# Mutating a nanobody against an MmcQ/YjbR family protein

The target is an MmcQ/YjbR family DNA-binding protein from Candidatus Saccharibacteria.

Target sequence: MSESEVRQLIAGYDGVVLDDRSTPELAIYSIKGQVMAVVHPGSQPVSIGLRCDPNLGELLRRQYESVSLESGLNKKRFINILLVGQLSDEEIKSQIRHAYEETNRLLTAGS

Starting nanobody, numbered sequentially along the chain: DVQLVESGGGLVQPGGSLRLSCAASESISIFDIIAWYRQGPGEQRELVAVILGTKTKIYADSVKGRFTISRDNAKNMVYLLMSNLRPEDTAVYYCNRINKGPWGQGTQVTVSS

Backbone model:
């Protein structure tokens, strides 16, 4: 998937906004102030950070070199994915949906 | 809301094989992340196998090479094929969409010599 396709998909989820904390080097997508996803424009290769269940994230990082910790965010709750890596477009879309669902779960549980 | 029902557990000897089934009450999206968990006596529930989409399969180290997760979207089924079973695999096994409770009743697997 391209950077623009990923950004369109993330922004298409209900309640997701491009967060005011964003910079040209870091596009932050949030739901009611809770960070769901980040996109690293201009990184080589292009990468995204996604909120992820900690146990799933650990398994993904062990299995795929193209999946790592998101160094700018809570390492227990976020993974980094190279868009031109080991995960297919279908699998990246699954992780984006998971990030949306996890972010909403935290908002519901925390309220 | 999708309900997931586990079945196929039983008593098996060490080295044996068993296939667990997870039946969904309605269609599951290919973007749902489906997992098998297990919980031994007095232990916390642990994630043992995950299927992403239709073909990507991820395993805990403790079961890698012995367990296989698979998915049949036409039948709304997810399976866990367990081979070379060991006594430490004894647990109640659950399938679920990652962290989406509620949990089903599970299916008991007992590996006993």
């Amino acid at each position: 998937m391209s950077e623009s396709e990923v950004r369109q998909l993330i922004a298409g989820y209900d309640g997701v906004v491009l967060d005011d904390r964003s910079t040209p080097e870091l596009a932050i997508y949030s739901i009611k102030g809770q960070v769901m996803a980040v996109v690293h424009p201009g990184s080589q290769p292009v990468s995204i950070g996604l909120r992820c269940d900690p146990n799933l994230g650990e398994l993904l990082r062990r299995q795929y070199e193209s999946v790592s910790l998101e160094s700018g965010l809570n390492k227990k709750r976020f993974i980094n994915i190279l868009l031109v890596g080991q995960l297919s477009d279908e699998e990246i879309k699954s992780q984006i949906r998971h990030a949306y669902e996890e972010t909403n779960r935290l908002l519901t549980a925390g309220s | 809301d999708v309900q997931l029902v586990e079945s196929g557990g039983g008593l098996v000897q060490p080295g044996g094989s068993l296939r667990l089934s997870c039946a969904a009450s309605e269609s599951i999206s290919i973007f749902d992340i489906i997992a098998w968990y297990r919980q031994g006596p007095g232990e916390q529930r642990e994630l043992v196998a995950v299927i992403l989409g239709t073909k990507t399969k991820i395993y805990a180290d403790s079961v890698k090479g012995r367990f296989t997760i698979s998915r049949d979207n036409a039948k709304n089924m997810v399976y866990l094929l367990m081979s070379n079973l060991r006594p430490e695999d004894t647990a109640v096994y659950y399938c679920n969409r990652i962290n989406k409770g509620p949990w089903g009743q599970g299916t008991q697997v007992t590996v006993s010599s």

Every structure and binding outcome here comes from prediction, and none has been measured.

## Ile58 to Leu

Changing Ile58 to Leu in CDR2 improves predicted affinity over the starting design. Both side chains rest against the target's helical Leu59, Leu60 and Gln63, so leucine may simply fit this largely hydrophobic patch better. Elsewhere, binder Thr56 gains a hydrogen bond to target Tyr64, and binder Asn99 settles against target Asp53. This variant becomes the current lead.

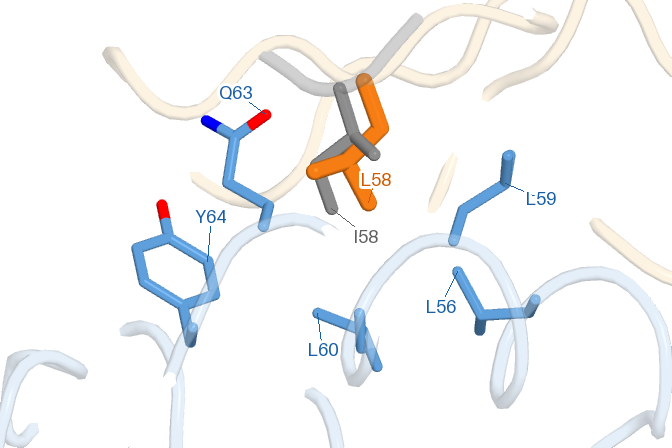
Ile58 to Leu beside target Leu59, Leu60 and Gln63, with the old side chain gray, the new one orange and target residues blue. These views use one predicted model apiece and draw its polar contacts as dashes; the text follows the consensus of the predictions, so the two can differ.

## Asp32 to Ser, Thr56 to Val and Ile98 to Ala

Relative to the current lead, these mutations are predicted to strongly disfavor complex formation. In the lead, Asp32 in CDR1 forms a salt bridge with target Arg97, Thr56 in CDR2 hydrogen-bonds to target Tyr64 and Glu91, and Ile98 in CDR3 touches target Asp53 and His98. The variant cannot be placed on the target with any confidence. Weakening all three loops at once may be too much, but no single mutation can be blamed, and none is kept.

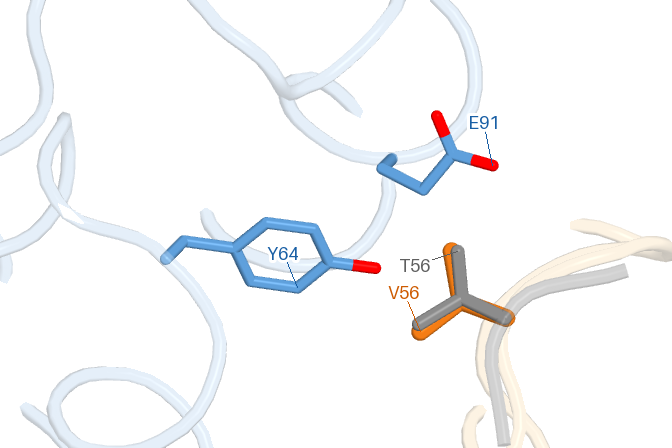
Thr56 to Val, with target Tyr64 and Glu91.

## Lys55 to Arg

With Lys55 changed to Arg, the nanobody is expected to bind about as well as the current lead. This CDR2 lysine only grazes target Glu91, and arginine does little more, brushing Glu91 and Ser88. The charge is conserved and no firm contact forms, so Lys55 stays.

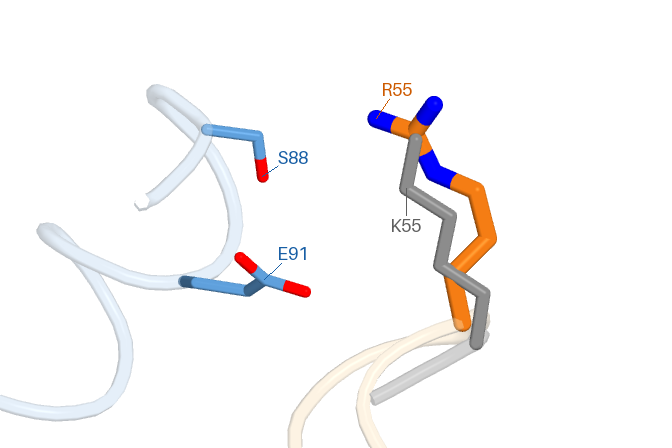
Lys55 to Arg, with target Ser88 and Glu91.

## Asp32 to Tyr

Predicted affinity hardly moves when Asp32 becomes Tyr. The aspartate pairs with target Arg97 but also sits near the like charge of target Glu101. Tyrosine gives up both interactions and lies against that arginine instead. The binder's own Arg97 gains a salt bridge to target Glu101, while binder Phe31 loses its packing on target Ser94. These changes plausibly cancel, and Asp32 is retained.

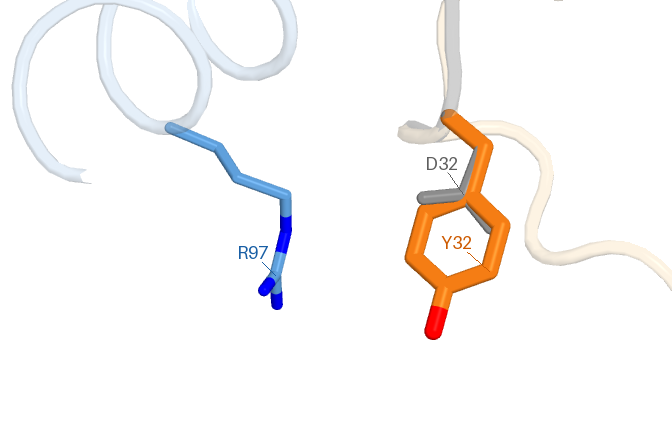
Asp32 to Tyr, with target Arg97.

## Thr56 to His

Thr56 to His appears in the model to disfavor the complex relative to the current lead. Histidine still hydrogen-bonds to target Tyr64 and Glu91, but its packing shifts from the tyrosine to the glutamate. Binder Leu52 also loses contact with target Glu91, and binder Thr54 loses a backbone hydrogen bond to target Glu90. The ring may be nudging CDR2 out of position, and the mutation is dropped.

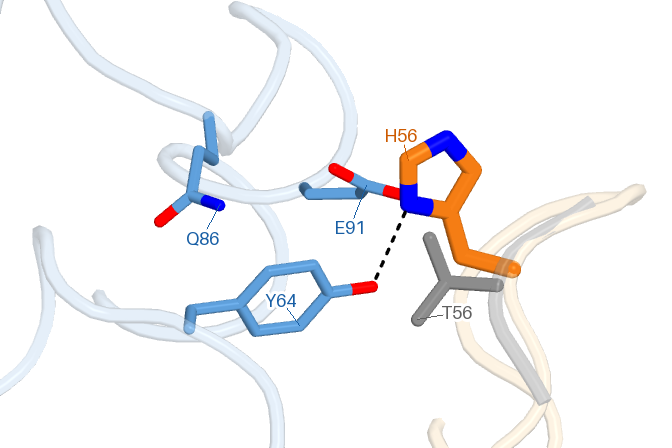
Thr56 to His, with target Tyr64, Gln86 and Glu91.

## Phe31 to Leu

The Phe31 to Leu variant is a better predicted binder than the current lead. In CDR1, phenylalanine lies along a target helix, across Glu90, Lys93 and Ser94. Leucine lets go of Glu90 but keeps the other contacts, including a backbone hydrogen bond to Ser94. Binder Thr56 gains a backbone hydrogen bond to target Glu91, and binder Asp32 no longer crowds target Glu101. Perhaps the smaller side chain lets the loops seat more comfortably. Leu31 is carried forward.

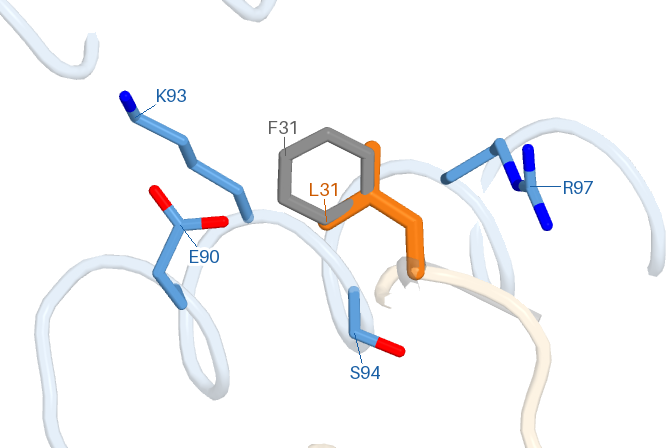
Phe31 to Leu, with target Glu90, Lys93, Ser94 and Arg97.

## Leu31 to Val

Computed affinity declines from the current lead when Leu31 becomes Val. Valine preserves the backbone hydrogen bond to target Ser94, but packs against target Ser94 and Arg97 and no longer reaches Lys93. With phenylalanine also less favored, this position seems to suit an intermediate size, long enough to cover the lysine's aliphatic stem. Leu31 stays.

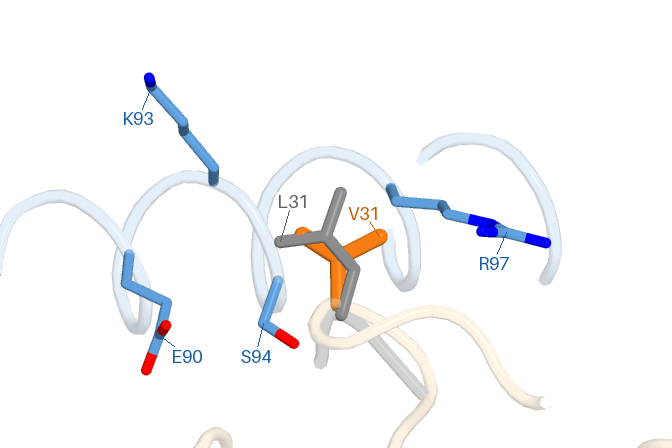
Leu31 to Val, with target Glu90, Lys93, Ser94 and Arg97.

## Lys55 to Arg, alongside Leu31

On the lead that now carries Leu31, Lys55 to Arg leaves predicted complex formation essentially unaffected. Arginine turns the lysine's glancing contact with target Glu91 into a salt bridge. The contacts do not explain why this brings no benefit, though exposed ion pairs often gain little in competition with water. The lead keeps Lys55.

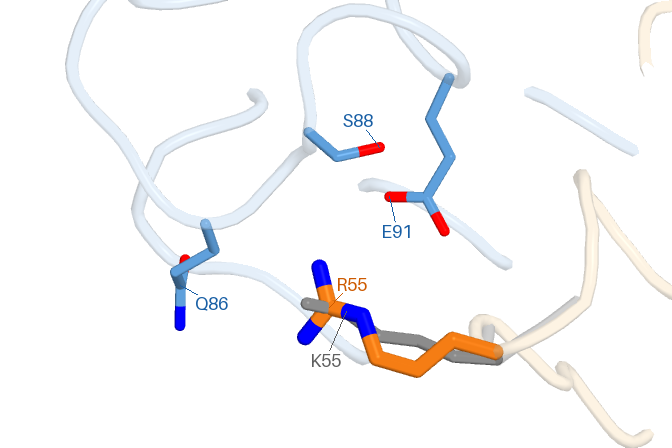
Lys55 to Arg, with target Gln86, Ser88 and Glu91.

## Leu52 to Ile, Thr54 to Arg and Thr56 to Ile

This CDR2 variant is expected to bind better than the current lead. Ile52 keeps leucine's contact with target Glu91 and adds target Leu60. Arg54 forms a salt bridge with target Glu90, where threonine had no stable contact. Ile56 gives up threonine's hydrogen bonds and packs against target Tyr64, Leu87 and Glu91. Binder Asp32, meanwhile, is again close to target Glu101.

Wider nonpolar burial is a reasonable explanation, but the mutations arrive together and the credit cannot be divided. All three enter the lead.

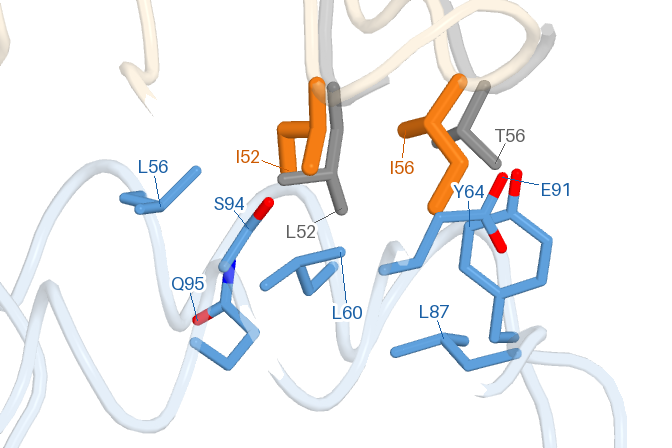
Thr56 to Ile and Leu52 to Ile, with target Leu60, Tyr64, Leu87 and Glu91.

## Ser29 to Asp, Leu31 to Ser and Lys57 to Thr

Together, these mutations lower predicted affinity. In CDR1, Asp29 makes a salt bridge to target Arg97, which serine scarcely reached. Ser31 hydrogen-bonds to that arginine and keeps the backbone bond to target Ser94, but loses leucine's packing on target Lys93 and Ser94. In CDR2, Thr57 preserves lysine's backbone hydrogen bond to target Gln63. Lost packing at position 31 would fit the valine result, although this variant does not isolate it. The lead is unchanged.

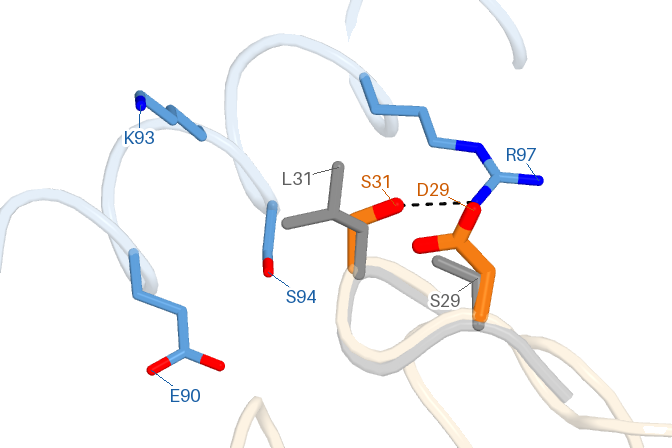
Leu31 to Ser and Ser29 to Asp, with target Lys93, Ser94 and Arg97.

## Ile98 to Val

Relative to the current lead, Ile98 to Val seems neither to help nor to hinder the modelled complex. Both residues contact target His98 from CDR3, and valine also touches target Asp53. The extra carbon of isoleucine appears dispensable, but the lead retains Ile98.

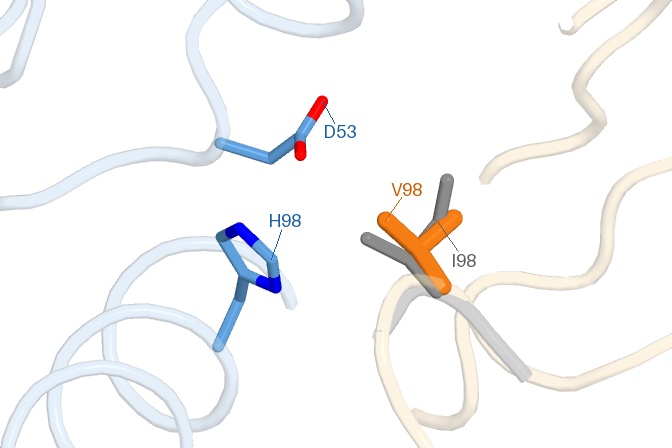
Ile98 to Val, with target Asp53 and His98.

## Lys55 to Asn

The Lys55 to Asn variant is about as good a predicted binder as the current lead. Like lysine, asparagine only skims target Glu91. Removing the positive charge has no apparent cost, which suggests that the lysine contributes little. The mutation is not adopted.

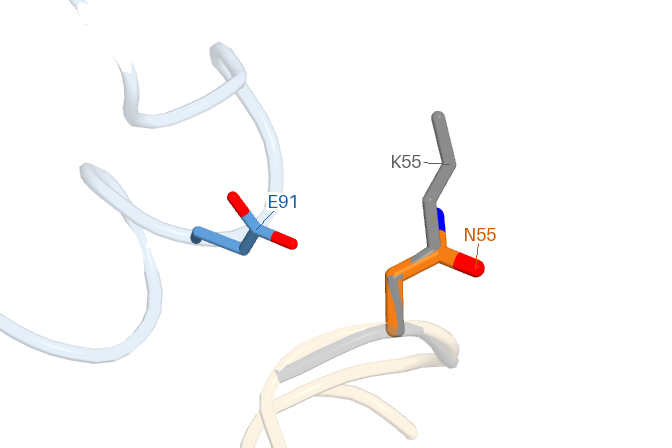
Lys55 to Asn, with target Glu91.

## Ile33 to Leu

Predicted affinity falls when Ile33 becomes Leu. From CDR1, isoleucine touches target Leu56, Ser94 and His98, bridging two helical stretches. Leucine holds on to His98 alone. Since the two are isomers, the loss probably reflects shape, with isoleucine's branch near the backbone filling this space better. Ile33 stays.

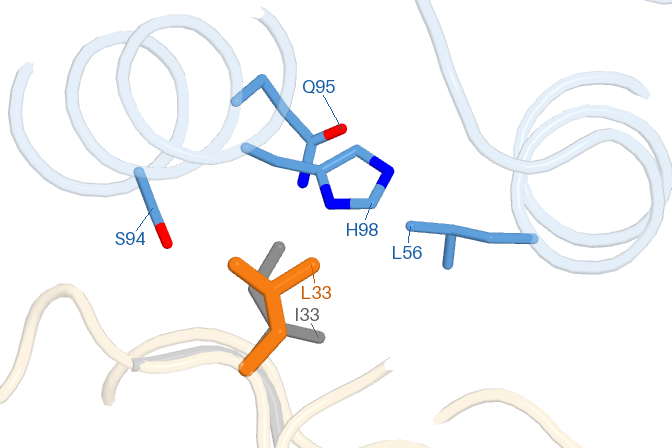
Ile33 to Leu, with target Leu56, Ser94 and His98.

## Ile33 to His

Ile33 to His is also predicted to disfavor the complex relative to the current lead. Histidine hydrogen-bonds to target Ser94 and Gln95 and packs against them and His98. Binder Ser29 gains a hydrogen bond to target Arg97, and binder Asn99 meets target Arg105. Yet histidine, like leucine, loses target Leu56, suggesting that this hydrophobic contact matters more than the polar additions. The variant is set aside.

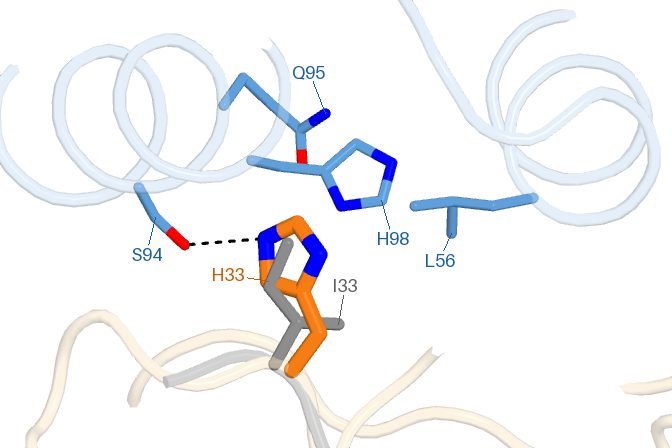
Ile33 to His, with target Leu56, Ser94, Gln95 and His98.

## Lys55 to Arg, alongside Ile52, Arg54 and Ile56

In this setting, Lys55 to Arg gives a better predicted binder than the current lead. Where lysine barely reaches target Glu91, arginine forms a salt bridge with it and also hydrogen-bonds to the backbone of target Gln86, in a loop. That backbone bond is absent from the earlier Arg55 variants, so the altered CDR2 neighbors may now position the guanidinium group to engage both partners. Arg55 joins the lead.

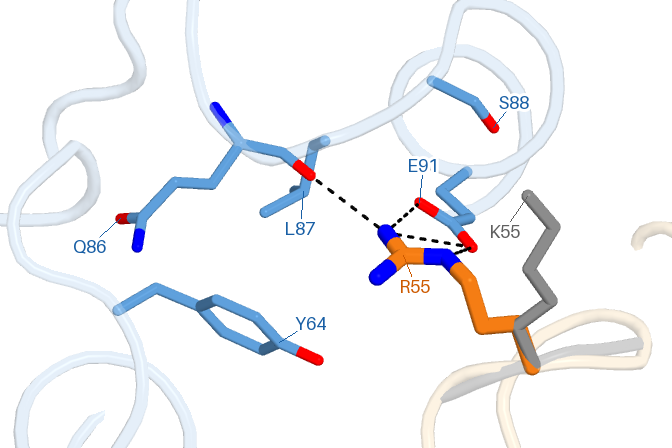
Lys55 to Arg, with target Gln86 and Glu91.

## Arg54 to Glu

Computed affinity shows no real departure from the current lead when Arg54 becomes Glu. By now the arginine only brushes target Glu90, and glutamate finds no lasting partner. Tolerance of a charge reversal suggests that position 54 matters little in this background. Arg54 remains.

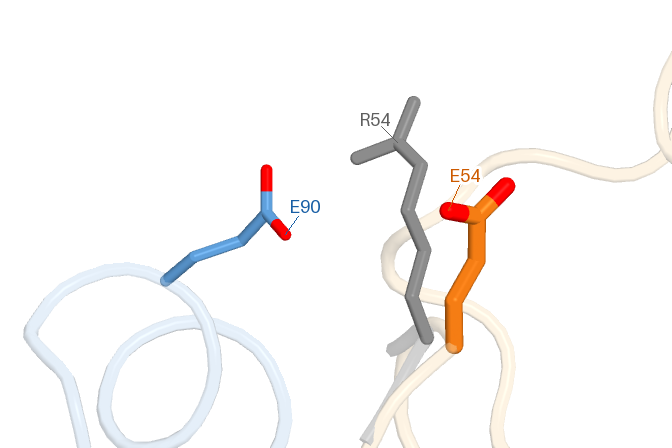
Arg54 to Glu, with target Glu90.

## The final design

The best design overall carries Phe31 to Leu, Leu52 to Ile, Thr54 to Arg, Lys55 to Arg, Thr56 to Ile and Ile58 to Leu. It is predicted to bind far better than the starting nanobody, and its interface is modelled with confidence.

Final sequence: DVQLVESGGGLVQPGGSLRLSCAASESISILDIIAWYRQGPGEQRELVAVIIGRRIKLYADSVKGRFTISRDNAKNMVYLLMSNLRPEDTAVYYCNRINKGPWGQGTQVTVSS

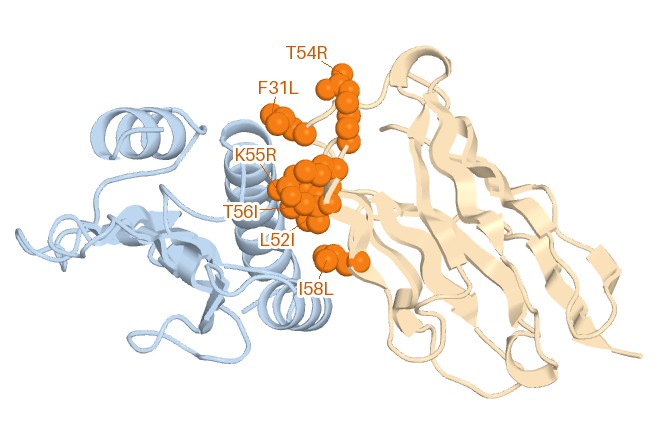
The whole final complex, with the target pale blue, the binder pale orange and side chains that differ from the start shown as orange spheres.

## What this target wants from a binder

Above all, the predictions favor well-fitted aliphatic side chains. In CDR1, that means Leu31 against target Lys93 and Ser94, and Ile33 reaching target Leu56, Ser94 and His98. In CDR2, it means Leu58 on target Leu59, Leu60 and Gln63. Ile52 and Ile56 extend the packing across target Leu60, Tyr64 and Leu87, though their predicted benefit is seen only jointly with Arg54. Binder Leu47 and Val50 add contacts that are never varied.

Among charged residues, the predictions favor Arg55 when it can reach both target Glu91 and the Gln86 backbone. Binder Asp61 and Lys100 pair with target Arg62 and Glu101, but their contributions are untested. There is more freedom at binder positions 32, 54 and 98, which tolerate Tyr, Glu and Val respectively.

The predictions argue against shortening Leu31, replacing Ile33 with Leu or His, placing His at position 56, or combining Ser32, Val56 and Ala98. On this surface, extra hydrogen bonds or salt bridges seldom appear to make up for lost packing.